Designing a minibinder against a Streptomyces DUF2867 protein

The target is a DUF2867 domain-containing protein from Streptomyces alkaliterrae.

Target sequence: MDVFALDSPAPVDGSPERWARVVLEESAGFGGQFVWRVLLGLRLRWRKTPTHVAGWRIAARGDGWIELAARSPLLSGHLLVRAQGRELSLTTALHYRRRLGARIWSRLSATHRRAAPTLLRQAYEAERARGAAGRG

Starting binder sequence: QKLSFEELVDLGYIVLDEDEDDDLIDEAIEIVFSAAETGDEEEVYKKLKKFLKDIVTNNPKFAAFKDKLEQ

A model of the two together, with the target as the first chain:
């Protein structure tokens, strides 16, 4: 399980689903989804739908959080996005089915760990620039 | 006859899972990251196909996959 978190200098206003879309669809964009699909084989929907965020199925919701799920031949993946108070965080939990999945992720995680704080900060800054007063 | 992008990727998992050489995993990662910057799925397809052809051509245990990659 890997955790990537940003402590925001200002309140993180808005629904966790909205923040998940800003982080995963807008900030991470096509390149991020492409890496998940190709390197980890995750079966992600390409089309935007109300039941999926960046192709990940919405598995559960709670106060200040949303859980996303996807599967591949190599592993099962879960993303937990928390947006509450001053916290915006992305938690990645992988359950390996094959050793190759762990071998690939062990190599990706170092690069992803360096990039994840920037991804979350870019999403936060983009949403602030929109003047998201009360949009949630 | 031509493998779809998803079929090519799935074949890659079979080949890499049978090979214990982690340098090949690093090379596959580099191909995907470099091509993902362009956003060109066709470029990724071509590079991955060539990468896998080179592996299966040089390794007799994957000889059965050679025809699939000659499309």
């Amino acid at each position: 399980m890997d955790v990537f978190a940003l402590d925001s200098p200002a309140p993180v206003d808005g629904s966790p689903e909205r923040w998940a879309r800003v982080v995963l669809e807008e900030s991470a964009g096509f390149g991020g989804q492409f890496v998940w699909r190709v390197l980890l084989g995750l079966r992600l929907r390409w089309r935007k739908t109300p039941t999926h965020v960046a192709g990940w199925r919405i598995a559960a919701r709670g106060d200040g959080w949303i859980e996303l799920a996807a599967r591949s031949p190599l592993l099962s993946g879960h993303l937990l996005v928390r947006a509450q108070g001053r916290e915006l965080s992305l938690t990645t939990a992988l359950h390996y089915r094959r050793r190759l999945g762990a071998r690939i992720w062990s190599r990706l995680s170092a690069t992803h760990r360096r990039a994840a704080p920037t991804l979350l900060r870019q999403a936060y800054e983009a949403e602030r620039a929109r003047g998201a007063a009360g949009r949630g | 006859q031509k493998l779809s992008f998803e079929e090519l990727v799935d074949l890659g998992y079979i080949v890499l899972d049978e090979d214990e050489d982690d340098d090949l995993i690093d090379e596959a990662i580099e191909i995907v990251f470099s091509a993902a910057e362009t956003g060109d799925e066709e470029e990724v397809y071509k590079k991955l196909k060539k990468f896998l052809k080179d592996i299966v051509t040089n390794n007799p245990k994957f000889a059965a996959f050679k025809d699939k990659l000659e499309q």

All structures and outcomes here come from computation, and no affinity has been measured.

The first variant is V9A+I29A+E41D. Binder V9 rests on target V38, I29 lies against target L39, R107 and L108, and E41 grazes target F34. The variant is expected to reduce affinity sharply. No reliable complex emerges, perhaps because the alanines strip hydrophobic bulk from both of the first two helices.

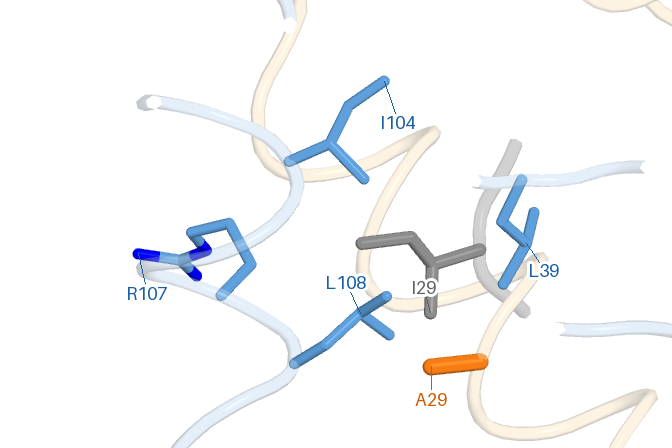
I29A near target L39, I104, R107 and L108, with the old side chain gray, the new one orange and target residues blue. In every panel, a dashed line is a polar contact in that particular model; the text follows the consensus of the predictions, so the two can differ.

Next comes I25K+D26S+F33A. Binder I25 touches target L100, R103, I104 and R107, D26 forms a salt bridge with R107, and F33 meets target V35 and L108. A large reduction in affinity is expected, and the binder's placement becomes uncertain. Adding a positive charge and removing a negative one beside target arginines is probably unfavorable, as may be losing the ring.

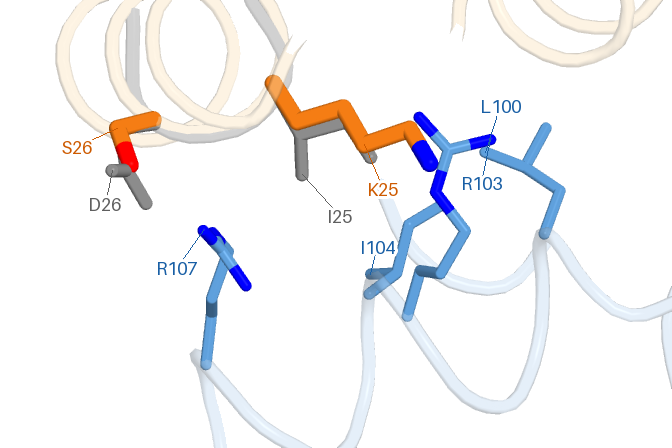
I25K+D26S laid onto the earlier pose, beside target L100, R103, I104 and R107.

In Y13H+D17E+I25L, binder Y13 starts out hydrogen-bonded to the backbone of target V38 and G41, also touching L74 and L100. D17 pairs with target R98 and touches L100, while I25 spans target L100, R103, I104 and R107. These swaps are expected to enhance affinity, and the variant becomes the best design so far. H13 bonds to the backbone of target L39 instead, still touching L74 and L100. E17 keeps the salt bridge and also lies along R98, while L25 touches only R103 and R107. Histidine's fit or glutamate's reach may help, but the effects cannot be separated.

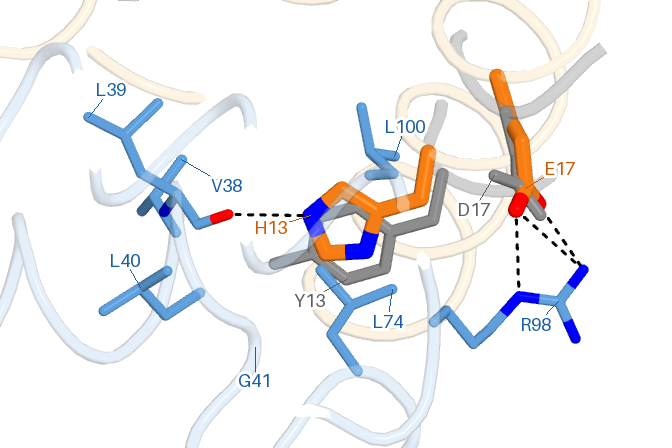
Y13H+D17E with target V38, L39, L40, G41, L74, R98 and L100.

Now consider V9T+V32I+E41I. Binder V9 touches target V38, V32 touches V38 and L39, and E41 lies against target F34. Affinity is expected to stay about the same, so the swaps are not kept. T9 and I32 retain their partners, as suits similar branched shapes. I41 and the binder's F5 both reach target W46, evidently without net benefit.

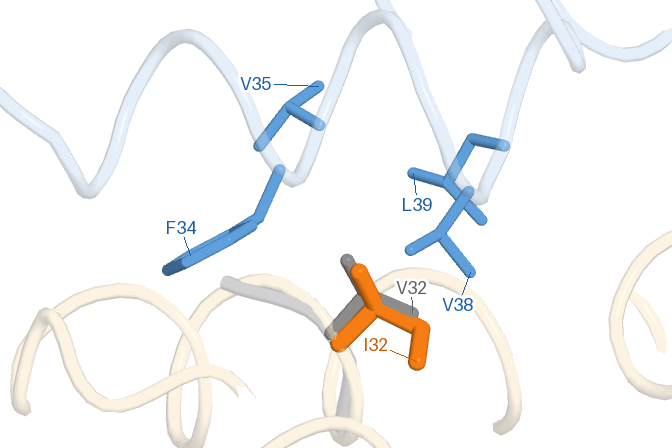
V32I among target F34, V35, V38 and L39.

F5L+D40S+E41I changes binder F5, which sits on target V38, the loop residue D40, which has no lasting contact, and E41 beside target F34. The prediction is enhanced affinity, making this the best design so far. L5 touches target V38 and W46, I41 touches F34 and W46, and S40 skims F34. Aliphatic side chains plausibly suit this aromatic patch better than acids, though E41I brought no net gain in the previous combination.

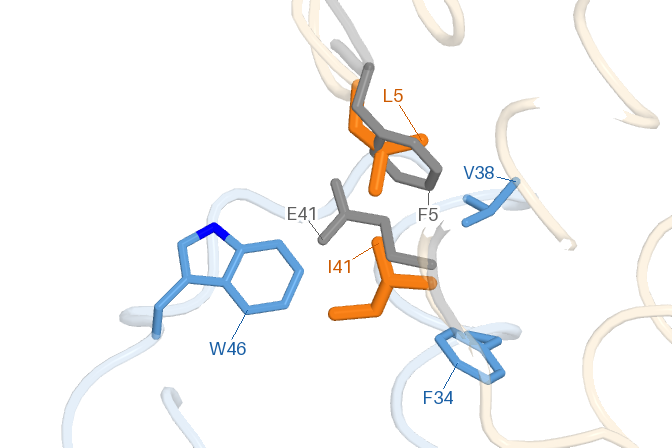
F5L+E41I against target F34, V38 and W46.

V9T+V32I+F33M revisits binder V9, on target V38, and V32, on V38 and L39, and also replaces F33, which meets target V35 and L108. This variant is expected to enhance affinity, and all its swaps are carried forward. T9 and I32 keep the same partners, while M33 only brushes target V35, L39, L108 and T111. Flexible methionine may let the helix settle more comfortably, but the contacts do not explain the gain, and the background has changed since T9 and I32 were last tried.

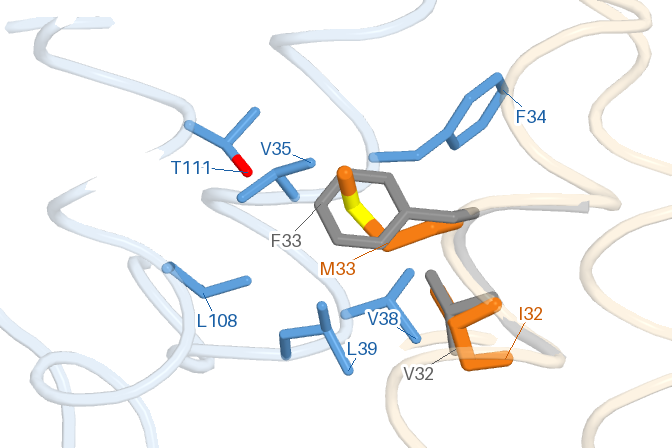
V32I+F33M with target F34, V35, V38, L39, L108 and T111.

With E20P+D22G+D67G, the old binder residues are E20, paired with target R99, D22, paired with target R103 and R107, and D67, which makes no steady contact. Expected affinity falls steeply. P20 and G22 barely reach the target, and binder E6 also loses its salt bridge to target R43. Lost charge pairing is a likely cause, and proline and glycine may also disturb the backbone leading into the second helix.

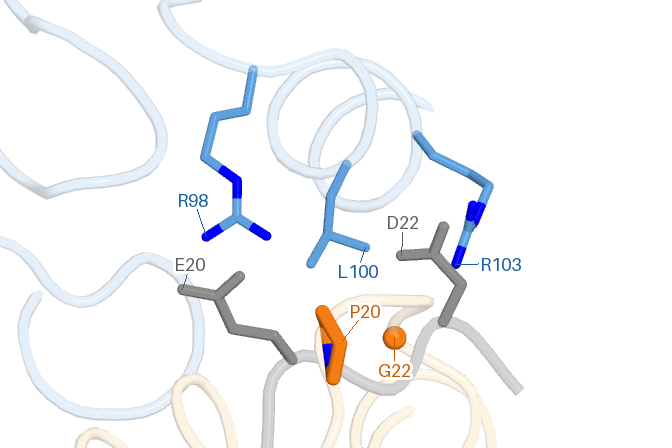
D22G+E20P near target R98, L100 and R103, with the old binder laid onto the new pose.

The next variant, D22E+A36I+I41L, alters binder D22 at target R103 and R107, A36 at target G31 and F34, and I41 at F34 and W46. No real change in affinity is expected, and the best design so far stands. E22 preserves the salt bridges, I36 adds target V35, and L41 lets go of W46. Charge and hydrophobic character are conserved, and small gains and losses may cancel.

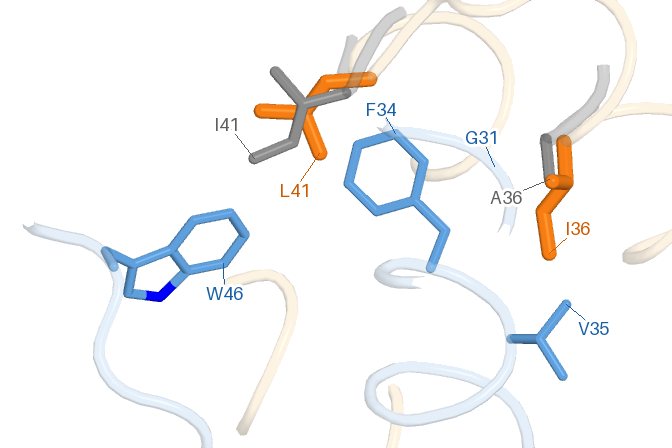
A36I+I41L with target G31, F34, V35 and W46.

In L16D+V44F+L48M, binder L16 lies on target L100, V44 meets target F34 and V38, and L48 just reaches V38. The swaps are expected to reduce affinity greatly, and the prediction settles on no dependable arrangement. Aspartate is a poor partner for a leucine, and phenylalanine may crowd the space valine filled.

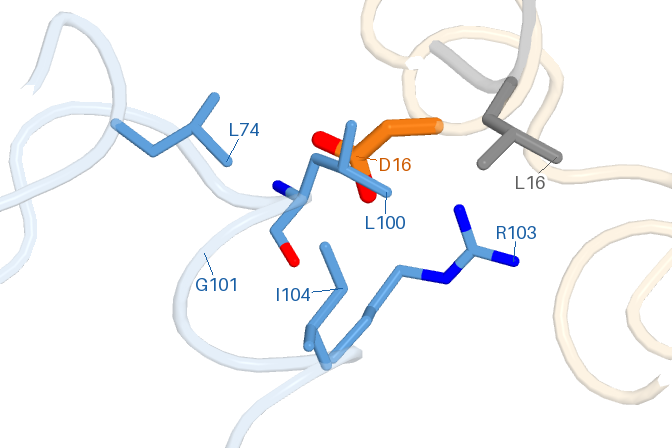
L16D laid onto the earlier pose, near target L74, L100, G101, R103 and I104.

L25I+I29M+I32M works along the second helix. Binder L25 touches target R103 and R107, I29 touches L39, I104 and R107, and I32 touches V38 and L39. Reduced affinity is expected. I25 adds target L100, M29 adds L108, and M32 exchanges V38 for F34. Wider contact is no guarantee of better fit, and the methionines may pay a price for their flexibility.

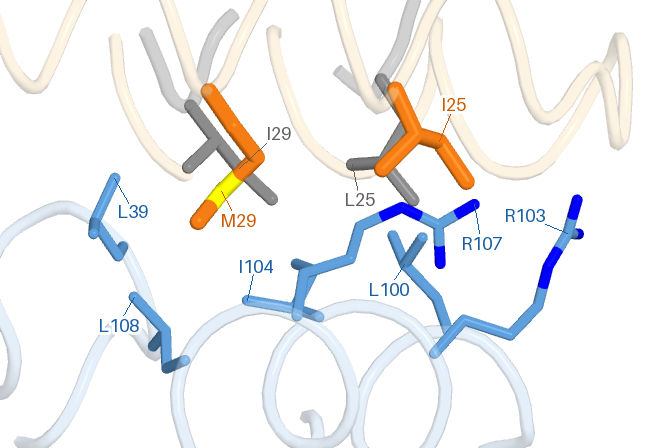
I29M+L25I beside target L39, L100, R103, I104, R107 and L108.

Take H13N+L16A+D22M. Binder H13 bonds to the backbone of target L39 and touches L74 and L100, L16 also touches L100, and D22 pairs with target R103 and R107. Here the expected reduction in affinity is large, with no trustworthy pose to inspect. Smaller residues probably cover target L100 less well, and methionine cannot form salt bridges.

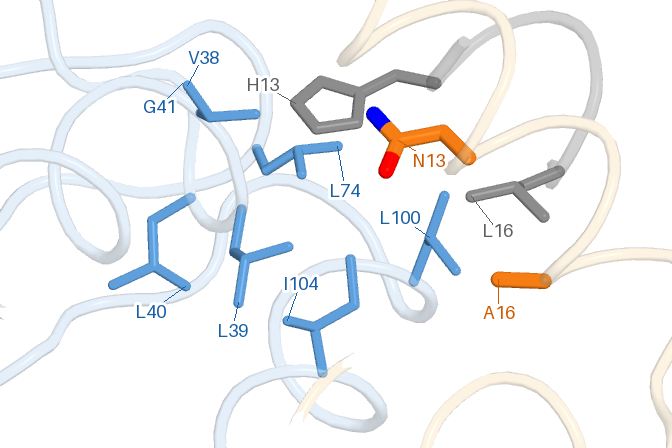
H13N+L16A with target V38, L39, L40, G41, L74, L100 and I104.

E6Q+D22G+I32V replaces binder E6, paired with target R43, D22, paired with R103 and R107, and I32, on target V38 and L39. It is expected to reduce affinity. Q6 still touches R43 without a salt bridge, G22 hardly meets its arginines, and binder E20 separates from target R99. Since V32 keeps its partners, lost charge pairing seems the likelier explanation.

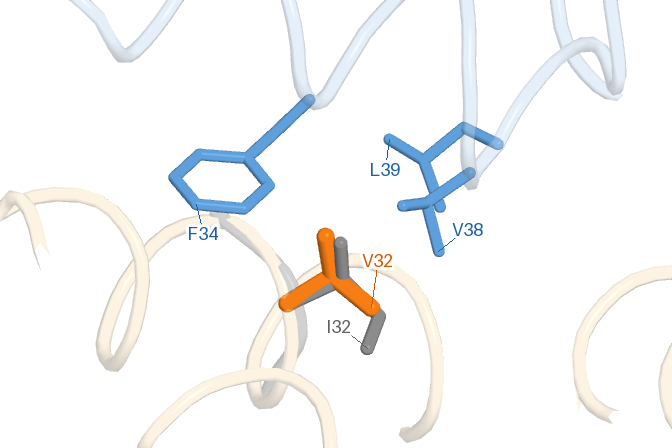
I32V near target F34, V38 and L39.

For L5V+E17K+G39V, binder L5 begins against target V38 and W46, E17 pairs with target R98 and touches L100, and binder G39 skims target F30 and F34. The prediction is a steep reduction in affinity. V5 touches only W46, K17 loses R98, and V39 remains peripheral. Binder E6 and E20 lose their salt bridges too, despite new backbone hydrogen bonds elsewhere. Charge reversal among arginines is a plausible cause, alongside the shorter reach at position 5.

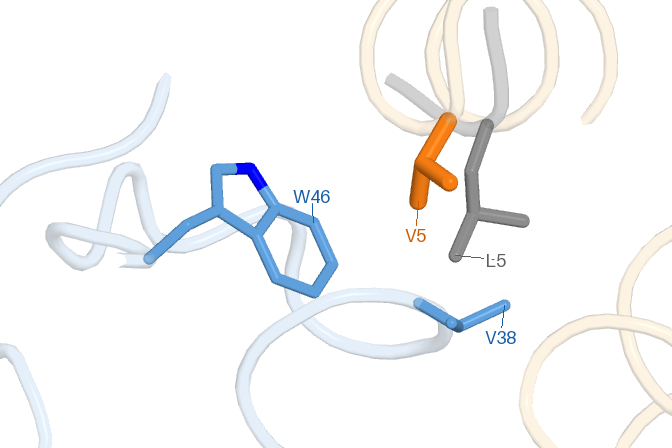
L5V beside target V38 and W46.

H13N+L16V+A36I involves binder H13, bonded to the target L39 backbone and touching L74 and L100, L16 on L100, and A36 on target G31 and F34. Affinity is expected to drop substantially. N13 keeps its hydrophobic neighbors but loses the hydrogen bond, V16 still meets L100, and I36 adds target V35. A36I appeared earlier in a neutral variant, so suspicion falls mainly on positions 13 and 16.

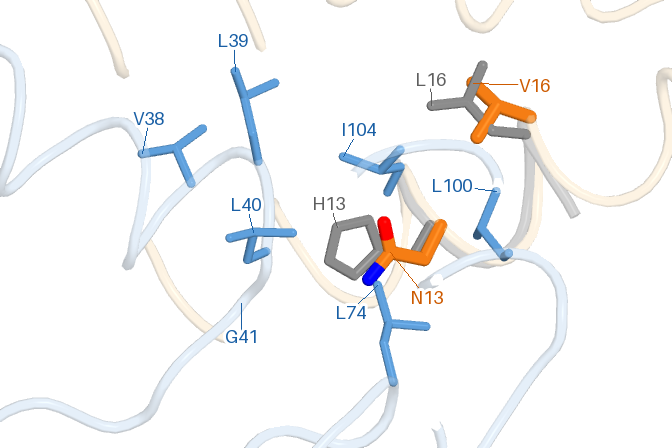
H13N+L16V among target V38, L39, L40, G41, L74, L100 and I104.

In E6L+E17L+D21A, binder E6 and E17 pair with target R43 and R98 respectively, E17 also touches L100, and D21 lightly meets target R103. These swaps are expected to reduce affinity. L6 stays against R43 and L17 against L100, but the salt bridges disappear and A21 makes no lasting contact. Hydrophobic contact apparently cannot replace charge pairing here.

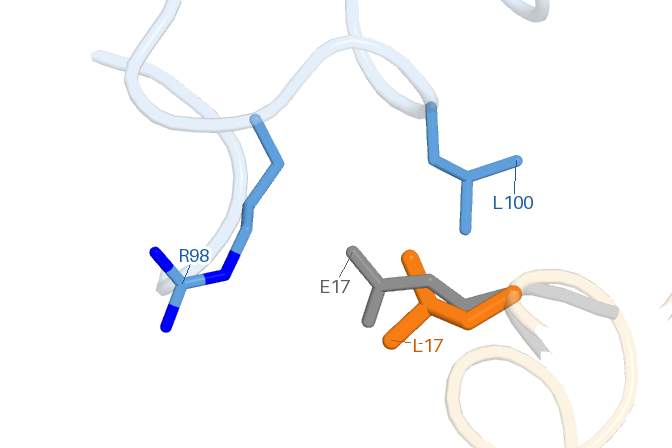
E17L near target R98 and L100.

L5A+L16V+I29A changes binder L5 at target V38 and W46, L16 at target L100, and I29 at target L39, I104 and R107. A major reduction in affinity is expected. A5 loses steady contact and A29 retains only L39, while V16 keeps L100 and gains a backbone hydrogen bond to target R103. Binder E20 also loses target R99. The shorter side chains probably leave the interface underfilled.

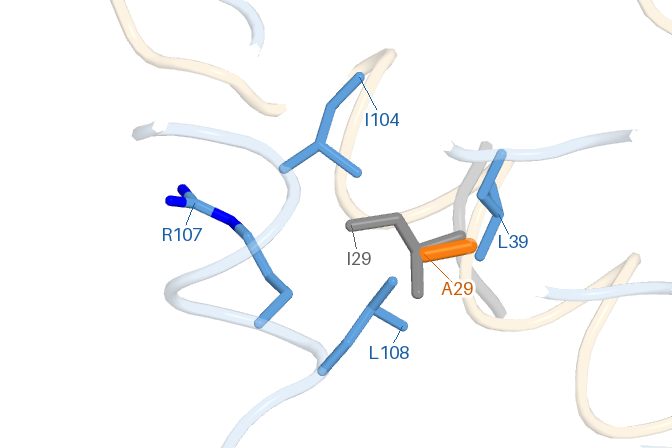
I29A with target L39, I104, R107 and L108.

In L5F+E20D+L25F, binder L5 touches target V38 and W46, E20 pairs with target R99, and L25 lies along target R103 and R107. The variant is expected to reduce affinity. F5 adds target F34, F25 adds L100 and I104, and D20 switches to R103. However, the salt bridges from binder E6 to target R43 and from binder D22 to target R107 break. The rings may gain surface at the cost of charge alignment.

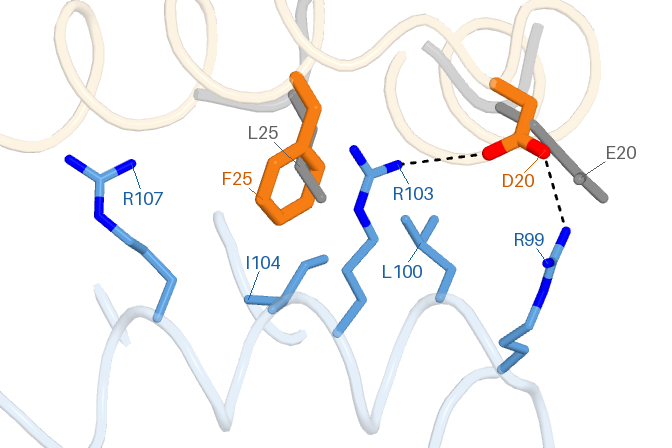
L25F+E20D with target R99, L100, R103, I104 and R107.

The best design overall is the one reached with V9T+V32I+F33M. It carries F5L+V9T+Y13H+D17E+I25L+V32I+F33M+D40S+E41I relative to the start, and is expected to enhance affinity greatly, with a confidently predicted interface.

Final binder sequence: QKLSLEELTDLGHIVLEEDEDDDLLDEAIEIIMSAAETGSIEEVYKKLKKFLKDIVTNNPKFAAFKDKLEQ

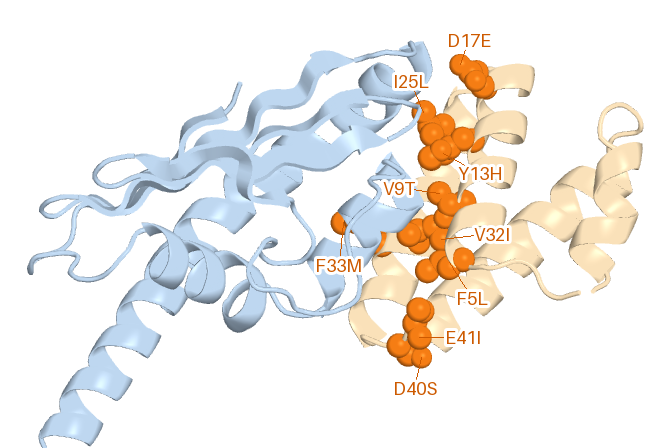
The whole final complex, with the target pale blue, the binder pale orange and side chains that differ from the start as orange spheres.

The predictions favor a binder that covers this target's hydrophobic surface and offers acids to its arginines, although swaps were always tested in groups, so individual preferences are inferences. Medium-sized aliphatic side chains suit binder positions 5, 32, 41 and 44, facing target F34, V38, L39 and W46, with threonine accommodated at 9, methionine at 33 and alanine or isoleucine at 36. Binder H13 supplies a hydrogen bond to the target L39 backbone and joins L16 on target L100, while binder L25 and I29 cover the region around target R103, I104 and R107. Among the charges, binder E6 and D10 pair with target R43, E17 with R98, E20 with R99, D22 with R103 and R107, and D26 with R107.

The predictions disfavor removing or reversing those charges, adding lysine near the arginines, and shrinking binder residues 5, 13, 16 or 29. They also argue against an acid at 16 and against adding bulk simply to touch more of the target, as with phenylalanine at 5, 25 or 44.